The most distinctive residue at this site is an arginine that stands among aspartates on a helical face of the target, the IIA subunit of a PTS lactose/cellobiose transporter from Lactobacillales. The binder is a 113-residue nanobody. Every structure and binding outcome here is a computer prediction, with nothing measured in the lab.

Target: MMKSNTQSNENLDAAMNLIVNGGNARSSAMAAIKAARMGDFETAAAKLAEADTYIKEAHTKETALLTAEASGEPVNITLLMIHGQDHLMNAITIRDLADEFITLYQRQAKQ

Starting nanobody: QVQLQESGGGLVQPGGSLRLSCAASGTDLGLFSLGWYRQAPGKERELVASIGYSGSTTYAESVEGRFTISRDNVKNTLYLQMNSLKPEDTAMYYCRDRSEPSWGQGTQVTVSS

Backbone model:
């Protein structure tokens, strides 16, 4: 695998971006659930939108890596990058469940 | 940046059906959390249906069982199938990426006998 300081730094930055944005998305999604449980549906919606923003930012980095690989540029896959992808996928799952929890709490509040 | 265009609205009788479409330009629609919203005259916009990243769906209580949201990633299009329409479903309908603050022009649905 050809290695340069610039490519290694870019791969590390991408992996850290996935971990950070995935973690922030998960935290925001969990905060949305908590706000909905407390009946604060305005905050719940805002926190879910925050989670969506973090997911979009993480997807941008993932798409950039896929585009580079598709254009024939070698992409060095590391355990850190796989770990970052796991964070993103978990955040997506939790975010979708948070949307379900918000709906559930909204319906219970109307009873 | 995804650009969304609503279509498929119209005039129908109570009990009728319509299928709304939301066409996307750009390549990323399948990776976003999407929703259909509506605004009736004199009322605030409300979320009617949503579809998440894994395809999970939510519905407003007033439309559950009657409306179905779906996404076709090949056609890059979001749909809202509306069955058993009622006069209170009369509204301007909008589709949106739920992370974005902006709204399109919408498509009018009018349910009247």
């Amino acid at each position: 695998m050809m290695k340069s300081n610039t490519q290694s730094n870019e791969n590390l930055d991408a992996a850290m971006n996935l971990i950070v944005n995935g973690g922030n998305a998960r935290s925001s999604a969990m905060a949305a659930i908590k706000a909905a449980r407390m009946g604060d549906f305005e905050t719940a919606a805002a926190k879910l939108a925050e989670a969506d923003t973090y997911i979009k930012e993480a997807h941008t980095k993932e798409t950039a890596l896929l585009t580079a690989e598709a254009s024939g540029e070698p992409v060095n896959i590391t355990l850190l990058m796989i770990h970052g992808q796991d964070h993103l996928m978990n955040a997506i799952t939790i975010r979708d469940l948070a949307d379900e929890f918000i709906t559930l709490y909204q319906r219970q509040a109307k009873q | 940046q995804v650009q969304l265009q609503e279509s498929g609205g119209g005039l129908v009788q109570p009990g009728g059906s319509l299928r709304l479409s939301c066409a996307a330009s750009g390549t990323d629609l399948g990776l976003f959390s999407l929703g259909w919203y509506r605004q009736a005259p004199g009322k605030e916009r409300e979320l009617v249906a949503s579809i998440g990243y894994s395809g999970s769906t939510t519905y407003a209580e007033s439309v559950e069982g009657r409306f179905t949201i779906s996404r076709d990633n090949v056609k890059n299009t979001l749909y809202l199938q509306m069955n058993s329409l009622k006069p209170e479903d009369t509204a301007m309908y909008y589709c949106r990426d739920r992370s974005e603050p902006s709204w399109g022009q919408g498509t009018q649905v009018t349910v009247s006998s």

Numbering runs sequentially along each chain, with no antibody scheme. The arginine is the target's Arg95, and the aspartates are Asp52, Asp96 and Asp99. Each round makes one change to the best design so far.

## Round 1: Asp97→Glu

Asp97→Glu in CDR3 gives a large predicted loss. The aspartate forms a salt bridge with the target's Lys56, while the variant cannot be docked with confidence. The charge is the same, so the extra methylene may not fit the loop.

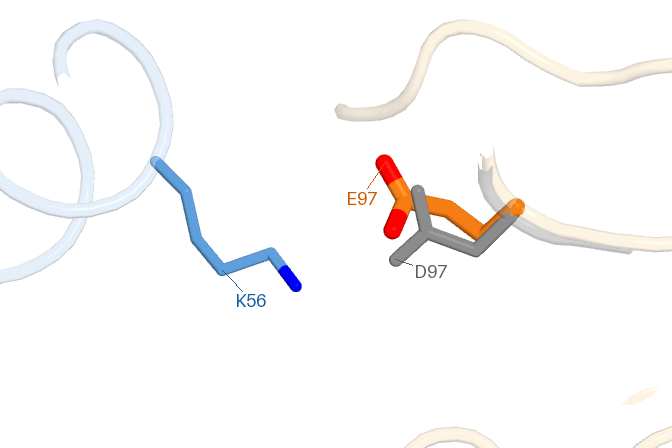
Asp97→Glu overlaid on the earlier pose near Lys56, with the old side chain gray, the new one orange and target residues blue. Here and below, any dashes link polar atoms that lie close in one sampled model; the description keeps to bonds found in a majority of the models.

## Round 2: Phe32→Ser

Phe32→Ser in CDR1 is predicted to improve binding, and it is kept. The ring rests against the target's Lys56, whereas serine makes no lasting contact. Perhaps a small polar group suits this charged patch better than a bulky hydrophobic one.

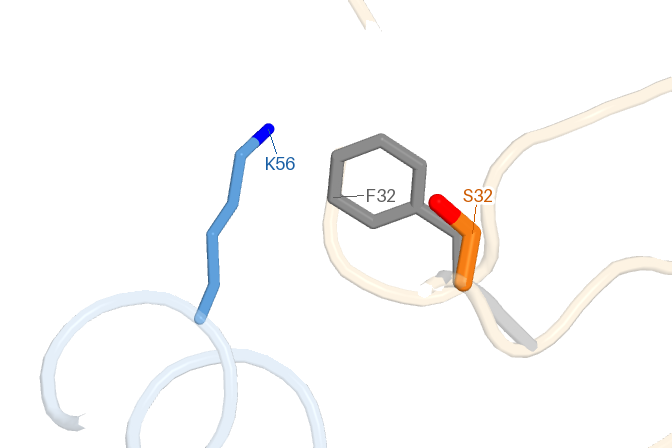
Phe32→Ser beside the target's Lys56.

## Round 3: Arg98→Trp

Predicted affinity is much lower with Arg98→Trp in CDR3. The arginine pairs with the target's Asp99 despite lying near the equally positive Arg95. Tryptophan cannot form that salt bridge, and no reliable pose emerges.

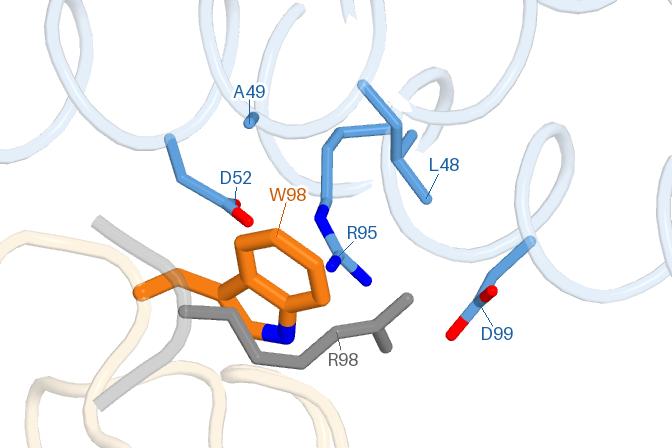
Arg98→Trp overlaid on the earlier pose, with the target's Asp52, Arg95 and Asp99.

## Round 4: Ser33→Asp

Ser33→Asp in CDR1 is predicted to be very harmful. Serine hydrogen-bonds to the target's Arg95, so an acid looks like a natural partner, yet the complex becomes uncertain. The target's nearby Asp52 and Asp99 may repel another carboxylate.

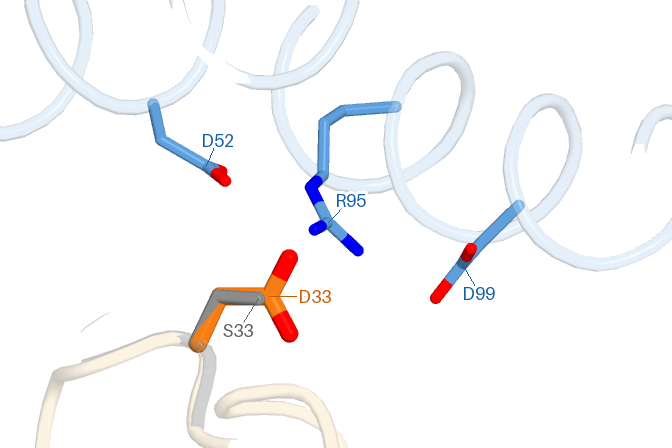
Ser33→Asp overlaid on the earlier pose, with the target's Asp52, Arg95 and Asp99.

## Round 5: Tyr53→Lys

Tyr53→Lys in CDR2 brings a steep predicted loss. Tyrosine lies against the target's Asp52, Ile55, Ile92, Arg95 and Asp96, hydrogen-bonding to Asp52 and, through the backbone, to Asp96. Lysine yields no trustworthy pose, probably because a flexible, charged chain replaces the ring poorly.

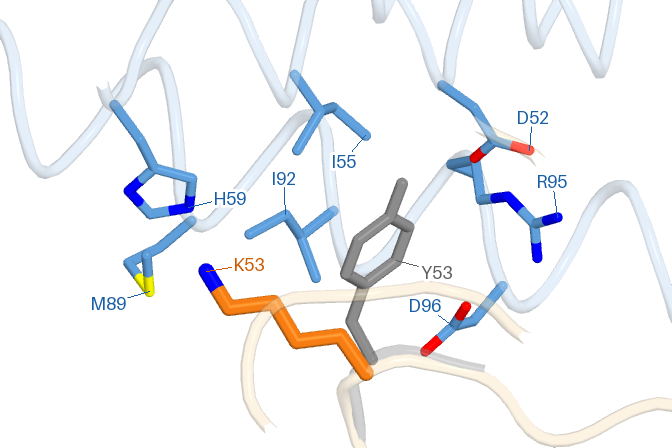
Tyr53→Lys overlaid on the earlier pose, with target residues including Ile55, Ile92 and Arg95.

## Round 6: Ser33→Ala

Ser33→Ala is a predicted gain and joins Ser32 in the best design so far. The hydrogen bond to the target's Arg95 goes, and alanine only grazes Asp52 and Arg95. Given the aspartate result, this spot seems to prefer something small and neutral, perhaps because a polar group costs more to bury than it earns.

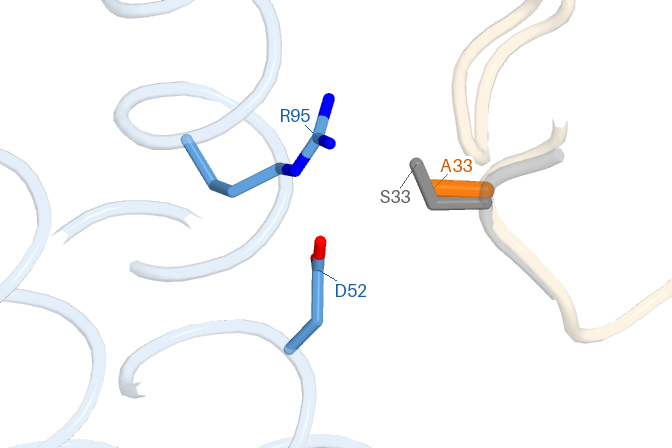
Ser33→Ala beside the target's Asp52 and Arg95.

## Round 7: Tyr53→His

Tyr53→His is predicted to impair binding. Histidine keeps the same packing partners and the hydrogen bonds to the target's Asp52 and Asp96, so the contacts alone do not explain this. Its smaller, more polar ring may cover the target's Ile55 and Ile92 less well.

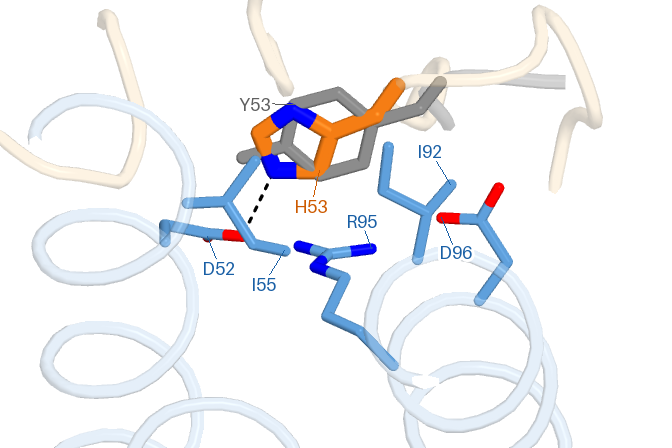
Tyr53→His among the target's Asp52, Ile55, Ile92, Arg95 and Asp96.

## Round 8: Tyr53→Phe

Tyr53→Phe is predicted to be harmless, but with no advantage, tyrosine stays. Phenylalanine loses the hydrogen bond to the target's Asp52, keeps the packing and backbone bond, and also touches Lys56. The ring apparently matters more than its hydroxyl.

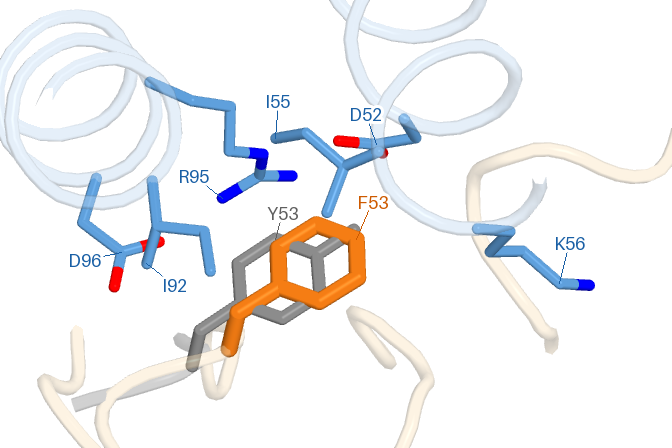
Tyr53→Phe with target residues including Asp52, Ile55, Lys56 and Ile92.

## Round 9: Gly52→His

Gly52→His in CDR2 is predicted to diminish binding sharply. Glycine just brushes the target's Arg95 and Asp96, and histidine leaves the model without a dependable pose. There may be no room for a ring this close to the helix.

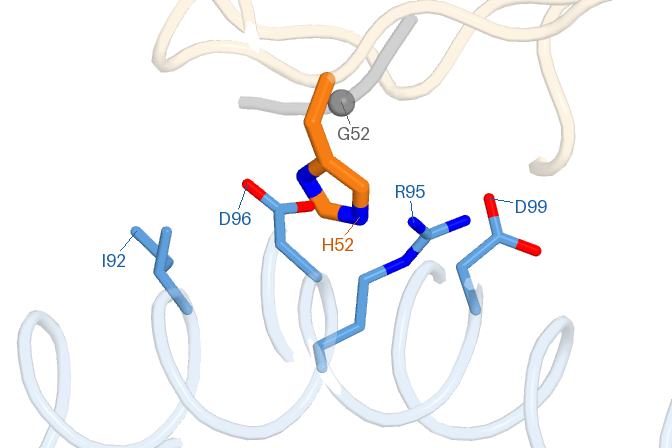
Gly52→His overlaid on the earlier pose, with the target's Arg95 and Asp96.

## Round 10: Ser50→Arg

With Ser50→Arg in CDR2, predicted affinity is far lower. Serine hydrogen-bonds to the target's Asp99. Arginine could in principle form a salt bridge there, but no convincing complex appears, suggesting it is too long for the gap.

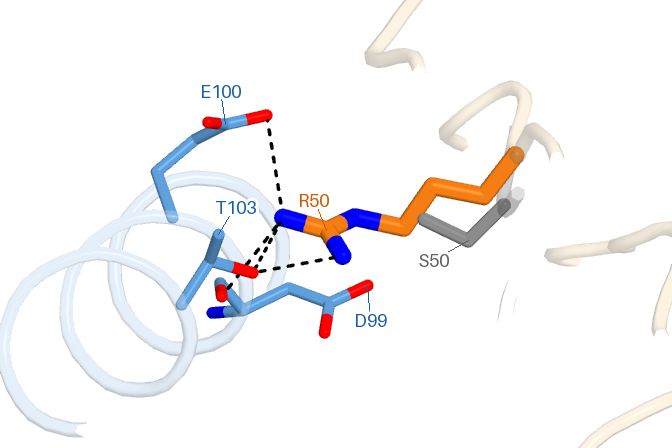
Ser50→Arg near the target's Asp99, Glu100 and Thr103.

## Round 11: Ser54→Tyr

Ser54→Tyr in CDR2 leaves predicted affinity about the same and is not kept. Tyrosine trades the side-chain hydrogen bond to the target's Asp96 for packing against Ile92, while the backbone bond remains. Elsewhere, the binder's Tyr53 gains contact with Asp96, and its Asp97 loses the bridge to Lys56. These shifts may roughly cancel.

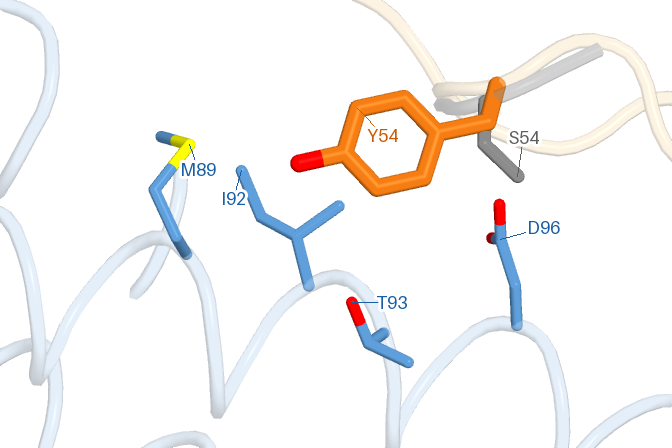
Ser54→Tyr near the target's Met89, Ile92, Thr93 and Asp96.

## Round 12: Thr58→Arg

A large predicted loss follows Thr58→Arg in CDR2. Threonine sits against the target's Asp99 and Glu100, and arginine forms salt bridges with both. The binder's Tyr53 also gains contact with Asp96, but its Ser50 loses the hydrogen bond to Asp99. Exposed salt bridges may be poor compensation for disturbing a close fit.

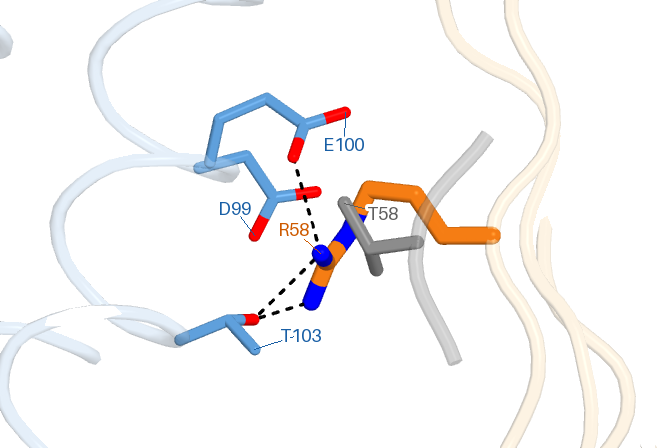
Thr58→Arg near the target's Asp99, Glu100 and Thr103.

## Round 13: Ser54→Thr

Ser54→Thr is predicted to boost binding and is carried forward. Both residues make backbone and side-chain hydrogen bonds to the target's Asp96, so the contacts offer no explanation. Threonine's branching might hold the hydroxyl steadier.

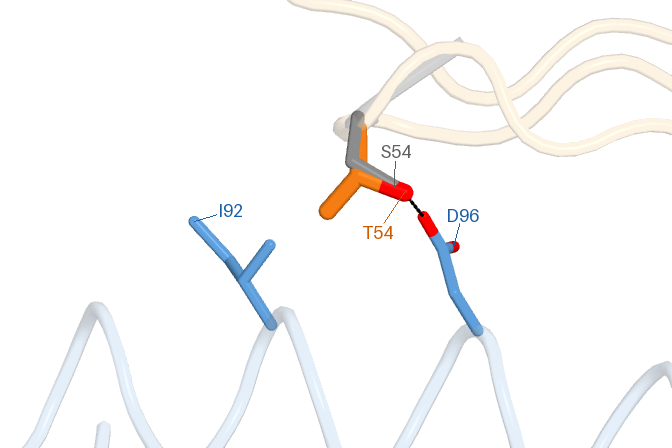
Ser54→Thr beside the target's Ile92 and Asp96.

## Round 14: Gly52→Tyr

Gly52→Tyr is predicted to impair binding severely. Glycine's light touch on the target's Arg95 and Asp96 gives way to an unresolved pose. As with histidine, crowding is a likely cause, though the loop may also need glycine's backbone freedom.

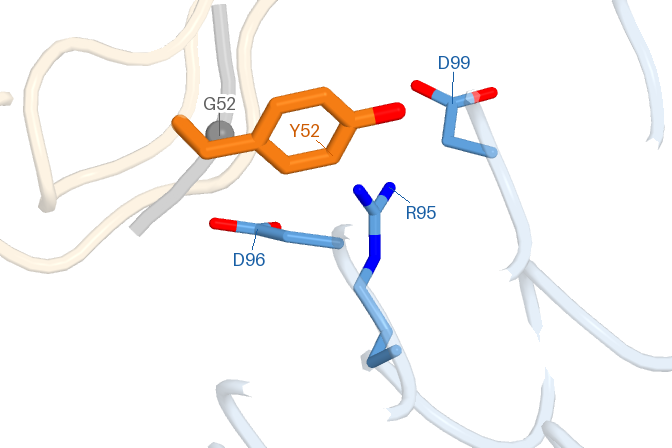
Gly52→Tyr overlaid on the earlier pose, with the target's Arg95, Asp96 and Asp99.

## Round 15: Tyr53→Met

Predicted affinity is much lower for Tyr53→Met. Methionine keeps the packing partners and backbone bond but cannot hydrogen-bond to the target's Asp52. The binder's Leu31 and Thr54 gain packing on His59 and Asp96 respectively, while its Ser50 loses the bond to Asp99 and its Thr58 leaves Asp99 and Glu100. Since phenylalanine manages without a hydroxyl, the missing rigid ring probably unsettles CDR2.

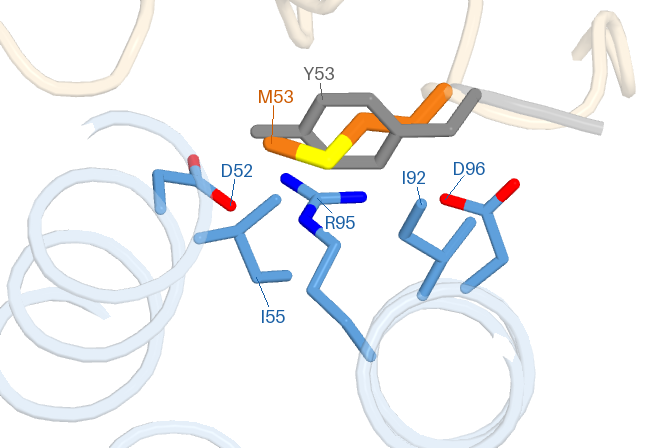
Tyr53→Met among the target's Asp52, Ile55, Ile92, Arg95 and Asp96.

## Round 16: Arg98→Gly

Arg98→Gly produces a heavy predicted loss. It removes both the like-charge approach to the target's Arg95 and the salt bridge to Asp99, and the docking becomes unreliable. With a large and a tiny replacement both faring badly, the bridge seems to outweigh the repulsion.

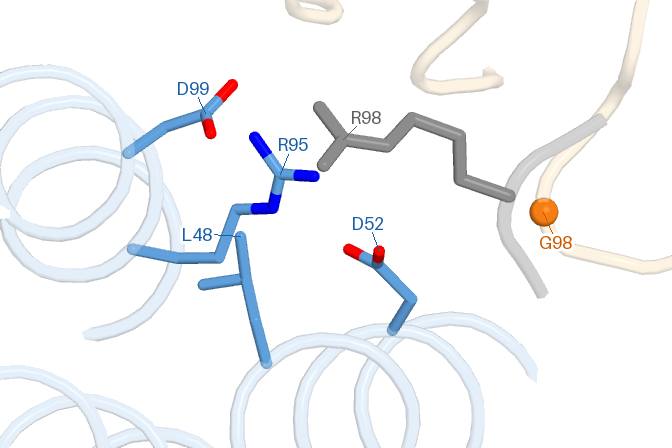
Arg98→Gly overlaid on the earlier pose, with the target's Leu48, Asp52, Arg95 and Asp99.

## Round 17: Ser99→Asp

Ser99→Asp in the binder's CDR3 is predicted to be strongly harmful. Serine rests on the target's Asp52, and aspartate keeps that contact while adding a salt bridge to Lys56. Pressing two acids together probably costs more than the bridge returns.

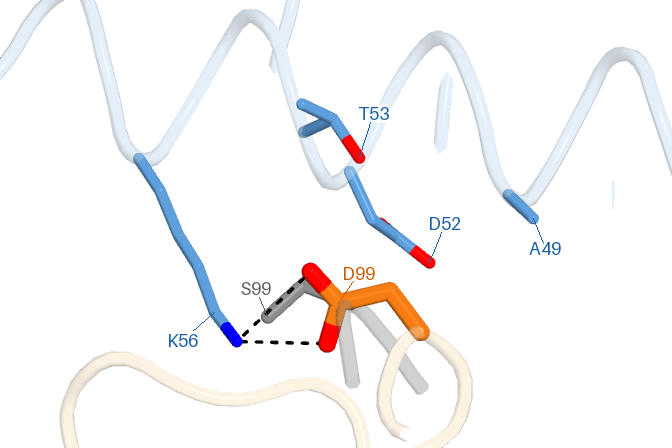
Ser99→Asp near the target's Ala49, Asp52, Thr53 and Lys56.

## What the target wants

The best design overall carries Phe32→Ser, Ser33→Ala and Ser54→Thr. It has a confidently modelled interface and much higher predicted affinity than the starting nanobody.

Final nanobody: QVQLQESGGGLVQPGGSLRLSCAASGTDLGLSALGWYRQAPGKERELVASIGYTGSTTYAESVEGRFTISRDNVKNTLYLQMNSLKPEDTAMYYCRDRSEPSWGQGTQVTVSS

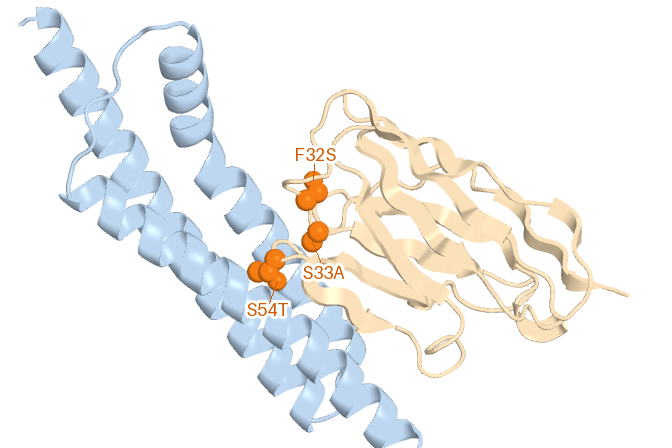
The final complex, with the target pale blue, the binder pale orange and side chains that differ from the start as orange spheres.

The predictions favor an interface built on CDR2. Binder position 53 wants tyrosine or phenylalanine against the target's Ile55, Ile92 and Arg95. Around it, the binder's Gly52 stays small, Thr54 and Ser56 hydrogen-bond to Asp96, and Ser50 and Thr58 meet Asp99. In CDR1, the model prefers small, uncharged residues at 32 and 33.

In CDR3, the predictions favor keeping Arg98 for the target's Asp99, along with the binder's Asp97 and Ser99. The binder's Glu100 pairs with the target's Lys56, and its Tyr59, Glu61 and Glu64 engage Arg107, though these positions are untested.

The things to avoid, by the same predictions, are rings at binder position 52, histidine or flexible chains at 53, arginine at 50 or 58, and aspartate at 33 or 99. On this mixed-charge surface, a close fit appears to count for more than an extra salt bridge.